Researcher: A valine on one helix of the target draws contacts from both chains of this antibody Fv. The target is a single-stranded DNA-specific 5'-3' exonuclease from Comamonadaceae, possibly just one domain.

Target: MESAGLDELAGRIDGVAQAVLRLTAQLEMDGFMLGPRLTQAWREARPEHLALGVQLQASRKVLLQMAEQLDAARENRLVCQ

Starting design: VH: QVQLQESGPGLVKPSETLSLTCTVSGFSMKGDLWHWVRQAPGKGLEWLGVITDKGNTNYNTPFTSRLTISVDTSKNQFSLKLSSVTAADTAVYYCARLQSSVLQHWGQGTLVTVSS VL: EIVLTQSPDFQSVTPKEKVTITCRASQSVVSMLHWYQQKPDQSPKLLIKHANTLESGIPSRFSGSGSGTDFTLTINSLEAEDAATYYCQQSLTFPRTFGQGTKLEIK

This is the structural model for those sequences.
Amino acid sequence: MESAGLDELAGRIDGVAQAVLRLTAQLEMDGFMLGPRLTQAWREARPEHLALGVQLQASRKVLLQMAEQLDAARENRLVCQ
Amino acid sequence: QVQLQESGPGLVKPSETLSLTCTVSGFSMKGDLWHWVRQAPGKGLEWLGVITDKGNTNYNTPFTSRLTISVDTSKNQFSLKLSSVTAADTAVYYCARLQSSVLQHWGQGTLVTVSS
Amino acid sequence: EIVLTQSPDFQSVTPKEKVTITCRASQSVVSMLHWYQQKPDQSPKLLIKHANTLESGIPSRFSGSGSGTDFTLTINSLEAEDAATYYCQQSLTFPRTFGQGTKLEIK
């Protein structure tokens, strides 16, 4: 029961992260912001030496994963140009 | 553990086609970008091109007329063909996997000599 | 095409000293700039990604800094095993480009 509740929470968090990724990708594709500058900010939001403890390490991992996904989406679009 | 291994003839005659295969083991090719980079003896690294797991390519400008990169995901391989070679194409050829904008995994490299 | 110019081309250094290598881009690459180490007869190895993020398994004596057009790789307290050629590489756009390399030799 507790494990099933944690799985649902993780799924809800992933849903929010995906919504943010799709929004920022759309803004980038429409020319409203520079994507590499945003992913730089995400990578720097939780520096490794300041991310002490389980909560901040998990926060850092999500930010790095989101930066990776936005950059990868851009790179795939650029290959096809 | 991801490993990349280049294979192909080490000697190619001028005007012929250089052909290399990179075999990927320990990882599926899906979702990543697959690169060829070369290095002439004593010189720096030169990016040749990239292929997606779906077959989309992007080639460095000097090579657009001579270079073909292809992929076979069922064999976990991608390959390079460079036509009309000259001595200037003598180099160590590396295959590499791009992950997160960086060339994180590299093959050991294979020397291809273009001669007589 | 974005040209990357490294400095110096070559440097002979004493162990334990601090070494600084620079990379200048012909136009902004934001932080999409990466550093590789290549030892003789070996493949390049990733050291620093996205200007300042140390790759897993790389000694903490390596660090990177910079954004935009000017980037620096620093080796604090150089060790004999650091004798290698170092390359910067940009991933902002295609074609991907590398700097010409900086060769370090240890005395």

Modeller: That is target Val79. Structures and outcomes here come from computational prediction, with nothing measured in a lab. Numbering is sequential along each chain; binder residues are marked heavy or light, and all others belong to the target.

Researcher: Would light His50Trp count as affinity-maturing?

Modeller: No, it sharply erodes predicted affinity. The CDR-L2 histidine lies against target Arg43 and hydrogen-bonds to it, while the variant has no reliable pose. Tryptophan is probably too bulky to keep that arrangement.

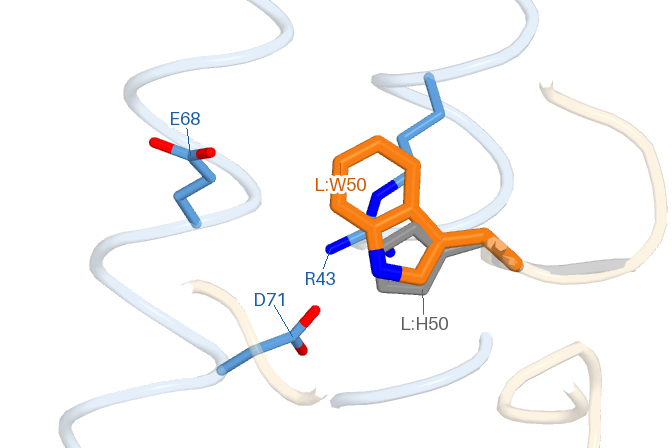
Light His50Trp overlaid on the baseline pose, with the old side chain gray, the new one orange, and target Arg43, Glu68 and Asp71 blue. Only one of the repeated predictions is pictured each time, with dashes for its possible hydrogen bonds; the discussion ignores those that don't recur across predictions.

Researcher: I only have budget for improvements. Does heavy Gln99Gly with heavy Ser100Ala and light Phe94Leu qualify?

Modeller: It qualifies; predicted binding goes up, and this becomes the baseline. Heavy position 99 makes no steady contact either way. Heavy Ala100 still rests on target Glu68 without serine's hydrogen bond, light Leu94 still covers Leu78 and Val79, and heavy Ser101 loses its bond to Glu75. These contacts don't explain the gain.

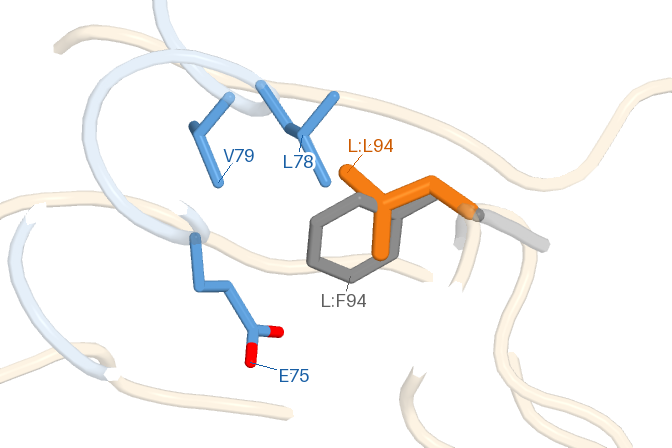
Light Phe94Leu beside target Glu75, Leu78 and Val79.

Researcher: Is binding enhanced by heavy Leu33Val, heavy Ser101Tyr and light Val30Pro together?

Modeller: No, it is greatly diminished in the prediction, with no dependable placement. In the baseline, heavy Leu33 contacts target Glu75 and Val79, heavy Ser101 grazes Glu68, Asp71 and Ala72, and light Val30 meets Pro36. Shorter reach, crowding or a stiffened loop could each be responsible.

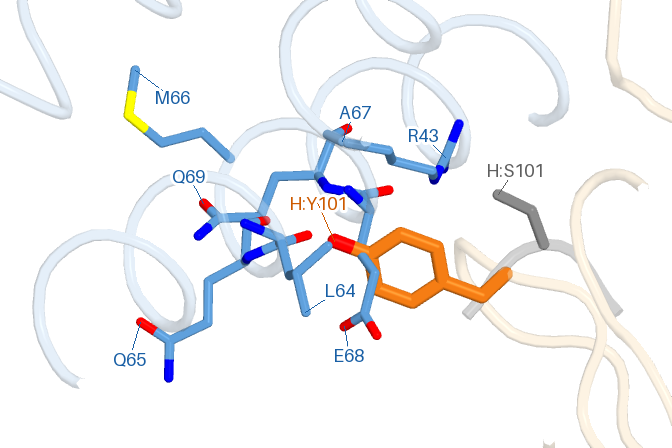
Heavy Ser101Tyr overlaid on the baseline pose near target Arg43, Leu64 and Glu68.

Researcher: How would you rate heavy Ala100Lys?

Modeller: Very harmful to predicted binding. Alanine fits against target Glu68, whereas lysine leaves the pose uncertain despite its complementary charge. This CDR-H3 position may lack room for a long side chain.

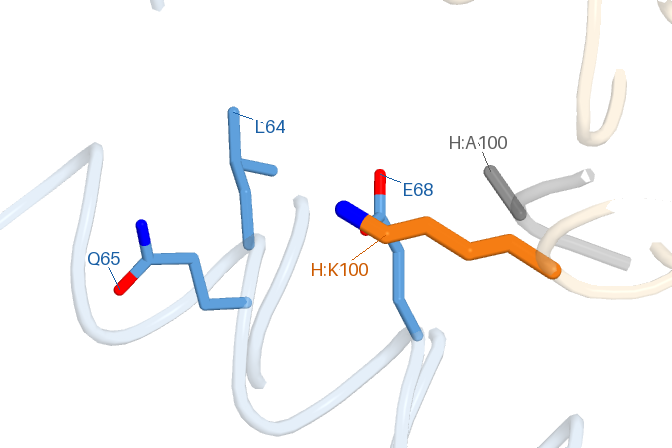
Heavy Ala100Lys overlaid on the baseline pose near target Leu64, Gln65 and Glu68.

Researcher: Tell me if combining heavy Ala100Ser, light Thr53Arg and light Leu94Phe compromises binding.

Modeller: No, modelled binding is about the same, so the baseline stays. Heavy Ser100 only brushes target Glu68, Ala72 and Glu75, and light Phe94 keeps the Leu78 and Val79 contacts. Light Arg53, unlike threonine, reaches Leu64, but sits near the similarly charged Arg60. Gains and losses may cancel.

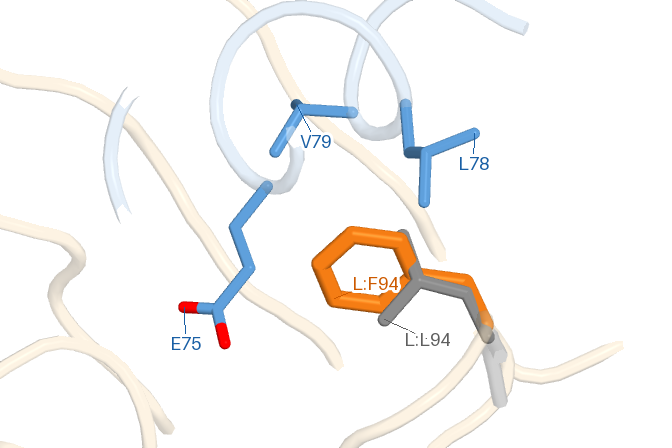
Light Leu94Phe with target Glu75, Leu78 and Val79.

Researcher: Would heavy Gly99Gln mature affinity?

Modeller: No, computed affinity falls steeply. Glycine has no steady target contact, yet restoring glutamine leaves no trustworthy pose. This trial isolates the glycine's value in this baseline, perhaps because it permits a CDR-H3 shape that glutamine disfavors.

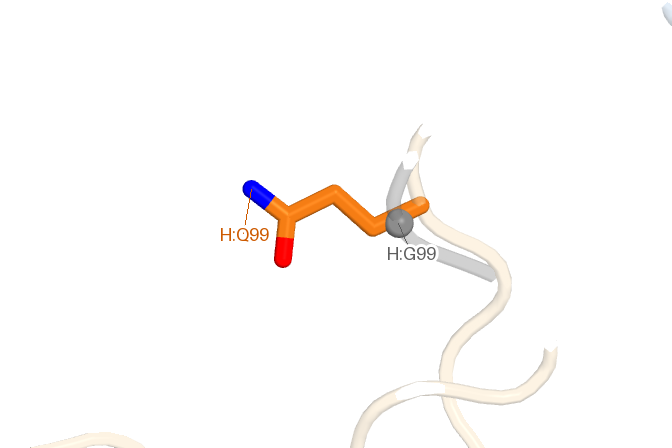
Heavy Gly99Gln overlaid on the baseline pose, with no target residue close enough to draw.

Researcher: Does heavy Thr57Lys with heavy Ala100Ser and light Ser31Asn earn a place in my budget?

Modeller: It doesn't; predicted binding goes down. Heavy position 57 still skims target Val79, and heavy position 100 still meets Glu68. Light Asn31 touches Gln40 but loses serine's hydrogen bond, a plausible cause that this trial doesn't isolate.

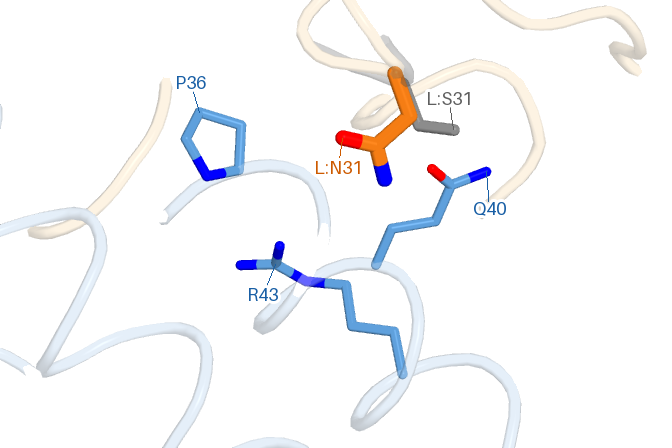
Light Ser31Asn beside target Pro36, Gln40 and Arg43.

Researcher: Do heavy Thr52Asn and heavy Leu98Thr enhance binding?

Modeller: Yes, predicted binding is enhanced, and both enter the baseline. Heavy Asn52 trades threonine's contact with target Val79 for a hydrogen bond to Asn76. Heavy Thr98 only grazes Glu75, where leucine presses against it. An amide partner for Asn76 could help, as could less hydrocarbon beside a charge.

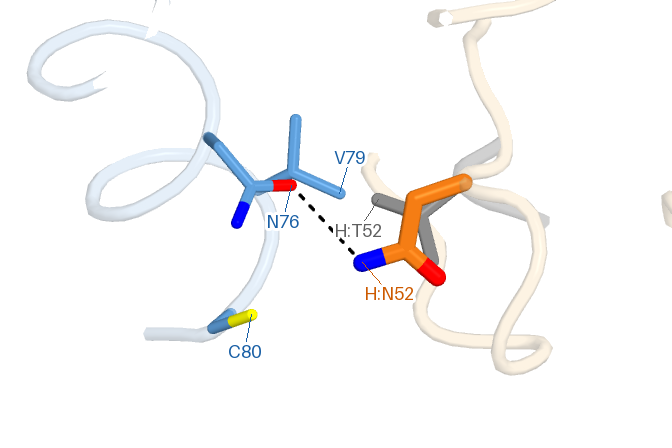
Heavy Thr52Asn with target Asn76, Val79 and Cys80.

Researcher: Rate heavy Ala100Ser on its own.

Modeller: Neutral, most likely, in the prediction, so alanine stays. Serine keeps the contact with target Glu68 and adds a hydrogen bond, which may merely repay the cost of taking its hydroxyl out of water.

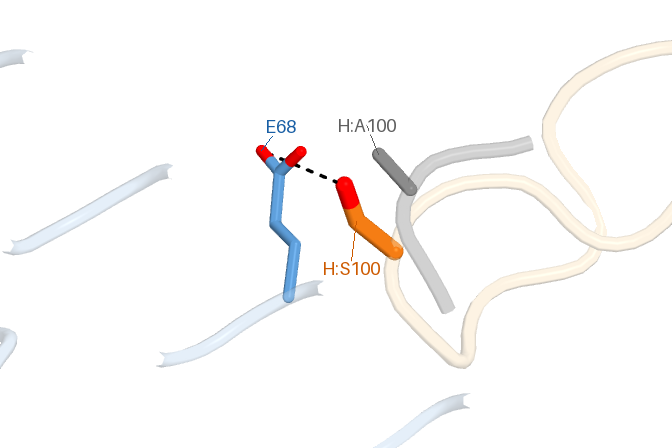
Heavy Ala100Ser beside target Glu68.

Researcher: Tell me if heavy Asn52Trp, heavy Asn56Gln and light Met32Val together compromise binding.

Modeller: Yes, modelled binding is badly compromised, and no convincing pose emerges. The baseline has heavy Asn52 bonded to target Asn76, heavy Asn56 against Cys80 and light Met32 against Asp71. Extra bulk in CDR-H2 or lost reach in CDR-L1 might spoil that fit.

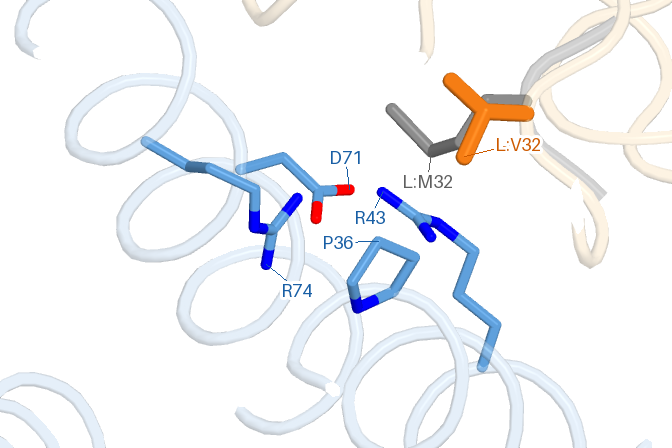
Light Met32Val with target Pro36, Arg43, Asp71 and Arg74.

Researcher: Is heavy His35Arg an affinity-maturing substitution?

Modeller: No, it severely erodes expected affinity. Histidine scarcely reaches target Glu75, while arginine forms a salt bridge with it. Fitting a long, charged side chain at the base of the binding site may cost more than the bridge returns.

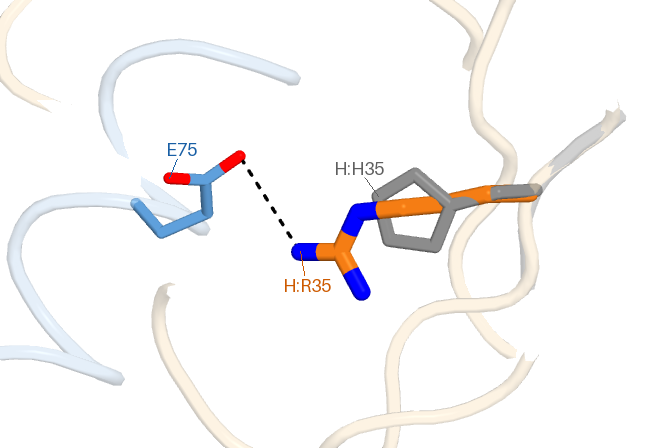
Heavy His35Arg beside target Glu75.

Researcher: Does heavy Thr98Arg with heavy Ser101Lys qualify for my budget?

Modeller: It doesn't; predicted binding drops a long way. Heavy Arg98 turns a faint contact with target Glu75 into close packing and a salt bridge, and light Arg96 also presses on Glu75. Heavy position 101 shifts from grazing Asp71 to grazing Glu68. Crowded positive charges may outweigh the new pairing.

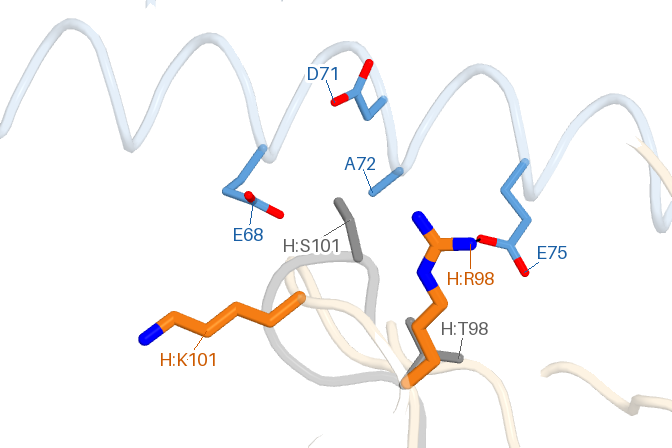
Heavy Thr98Arg and heavy Ser101Lys with target Glu68, Asp71, Ala72 and Glu75.

Researcher: Is binding enhanced by light Leu94Arg?

Modeller: No, computed binding is much diminished. The CDR-L3 leucine covers target Leu78 and Val79; arginine only skims Leu78 and Gln81. Although light Val30 gains contact with Gln40, a charged group seems a poor match for this hydrophobic patch.

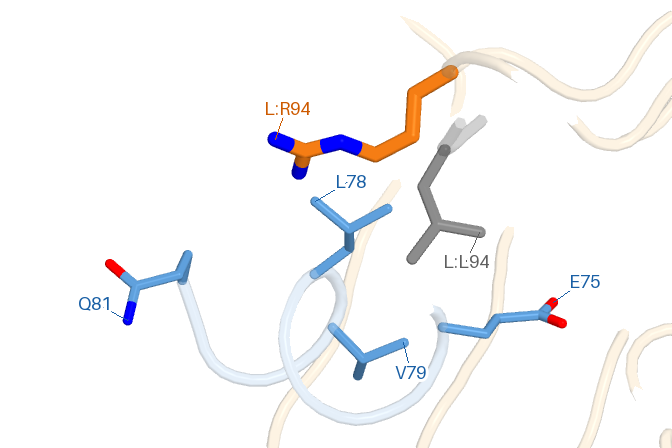
Light Leu94Arg near target Glu75, Leu78, Val79 and Gln81.

Researcher: Rate heavy Leu33Pro with heavy Ser101Leu and light Ser31Thr.

Modeller: Strongly harmful, by prediction. Heavy Pro33 keeps target Glu75 but loses Val79, heavy Leu101 settles against acidic Asp71 and Glu75, and light Thr31 preserves the Gln40 bond. Elsewhere, heavy Asn58 bonds to the Leu78 backbone and light Val30 reaches Leu34. However, heavy Asn52 and light His50 lose their hydrogen bonds and light Met32 leaves Asp71, suggesting that the whole interface shifts.

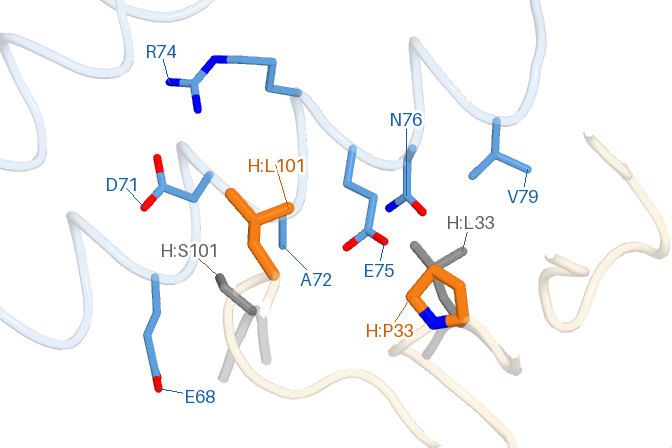
Heavy Leu33Pro and heavy Ser101Leu near target Asp71, Glu75 and Val79.

Researcher: Do heavy Asn52Phe and light Ser31Gly compromise binding?

Modeller: Yes, predicted binding suffers greatly. Heavy Phe52 lies against target Cys80 instead of bonding to Asn76, and light Gly31 hardly reaches Gln40. Neither has a side chain that can hydrogen-bond, so either loss could matter.

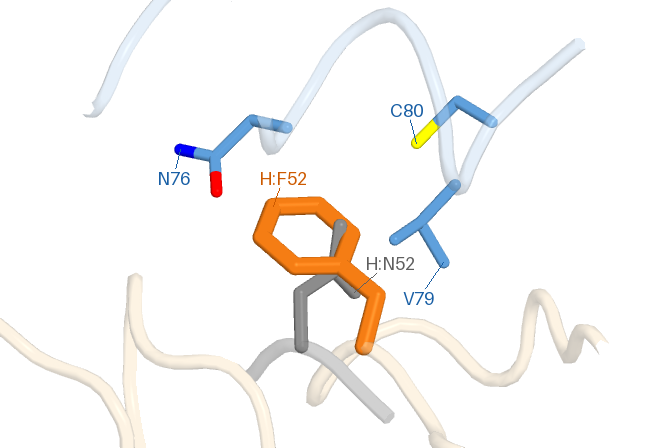
Heavy Asn52Phe with target Asn76, Val79 and Cys80.

Researcher: Would heavy Ala100Arg, light Met32Tyr and light Thr93Val together mature affinity?

Modeller: No, modelled affinity is far lower. Heavy Arg100 adds a salt bridge to target Glu68. Light Tyr32 keeps the Asp71 contact, meets Pro36 and hydrogen-bonds to Thr39, Arg43 and Asp71, while light Val93 loses a faint touch on Leu78. These richer contacts don't explain the decline, though lysine also fares badly at heavy position 100.

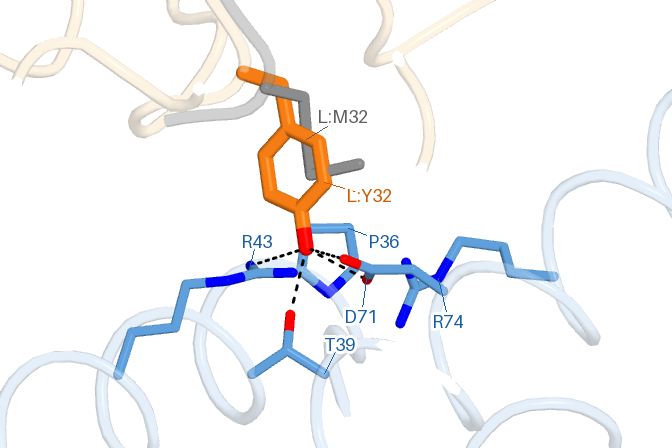
Light Met32Tyr among target Pro36, Thr39, Arg43, Asp71 and Arg74.

Researcher: Does light Leu94Phe alone qualify for my budget?

Modeller: It qualifies; predicted binding rises, and it joins the baseline. Both side chains cover target Leu78 and Val79, but the ring may seat the binder better. Heavy Asn58 gains contact with Val79, heavy Ala100 with Ala72, and heavy Ser101 a backbone hydrogen bond to Glu75, while light Arg96 loses its Glu75 salt bridge. The earlier combination containing this substitution comes out flat, so context probably matters.

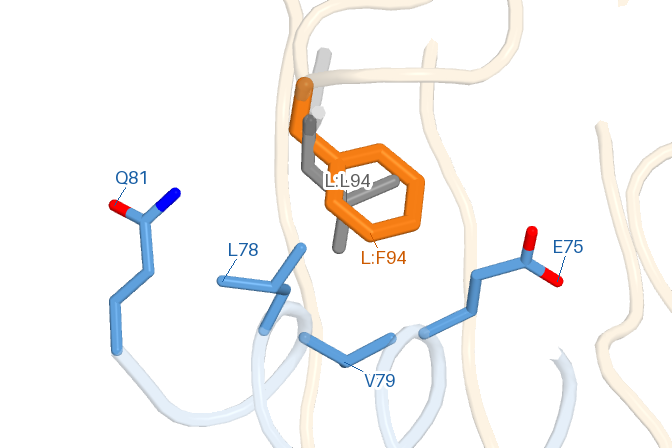
Light Leu94Phe beside target Glu75, Leu78, Val79 and Gln81.

Researcher: Which design is best overall?

Modeller: This baseline, which has a confidently modelled interface and is predicted to bind far better than the start. It carries heavy Thr52Asn, Leu98Thr, Gln99Gly and Ser100Ala, with the light chain back at its starting sequence.

Final design: VH: QVQLQESGPGLVKPSETLSLTCTVSGFSMKGDLWHWVRQAPGKGLEWLGVINDKGNTNYNTPFTSRLTISVDTSKNQFSLKLSSVTAADTAVYYCARTGASVLQHWGQGTLVTVSS VL: EIVLTQSPDFQSVTPKEKVTITCRASQSVVSMLHWYQQKPDQSPKLLIKHANTLESGIPSRFSGSGSGTDFTLTINSLEAEDAATYYCQQSLTFPRTFGQGTKLEIK

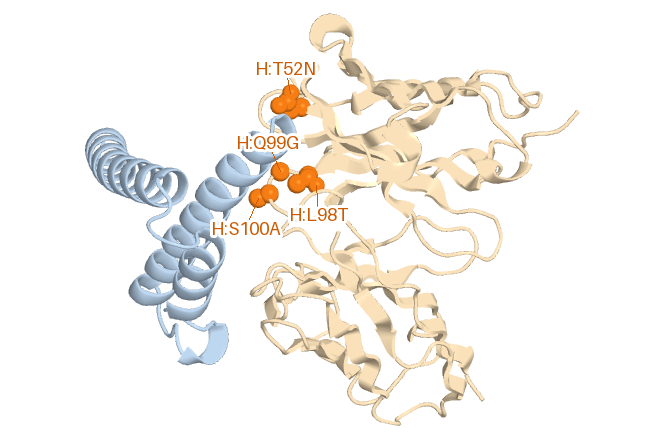
The final complex, with the target pale blue, the binder pale orange and side chains that differ from the start as orange spheres.

Researcher: What does this target want from a binder?

Modeller: The predictions favor hydrophobic cover for target Leu78 and Val79, with phenylalanine at light position 94 and heavy Leu33 and Val50 around the valine. They also favor compact hydrogen-bonding partners: heavy Asn52 for Asn76, heavy Ser101 for Glu75, light Ser31 for Gln40 and light His50 for Arg43, although most of that evidence comes from combined substitutions. CDR-H3 does best with small residues: glycine at heavy 99, alanine or serine at heavy 100, and possibly threonine at heavy 98.

They disfavor large aromatics in place of those polar partners, and charge against the hydrophobic patch. Although target Glu68 and Glu75 seem to invite lysine or arginine, every trial adding one beside them is predicted to bind far worse, even when a salt bridge forms.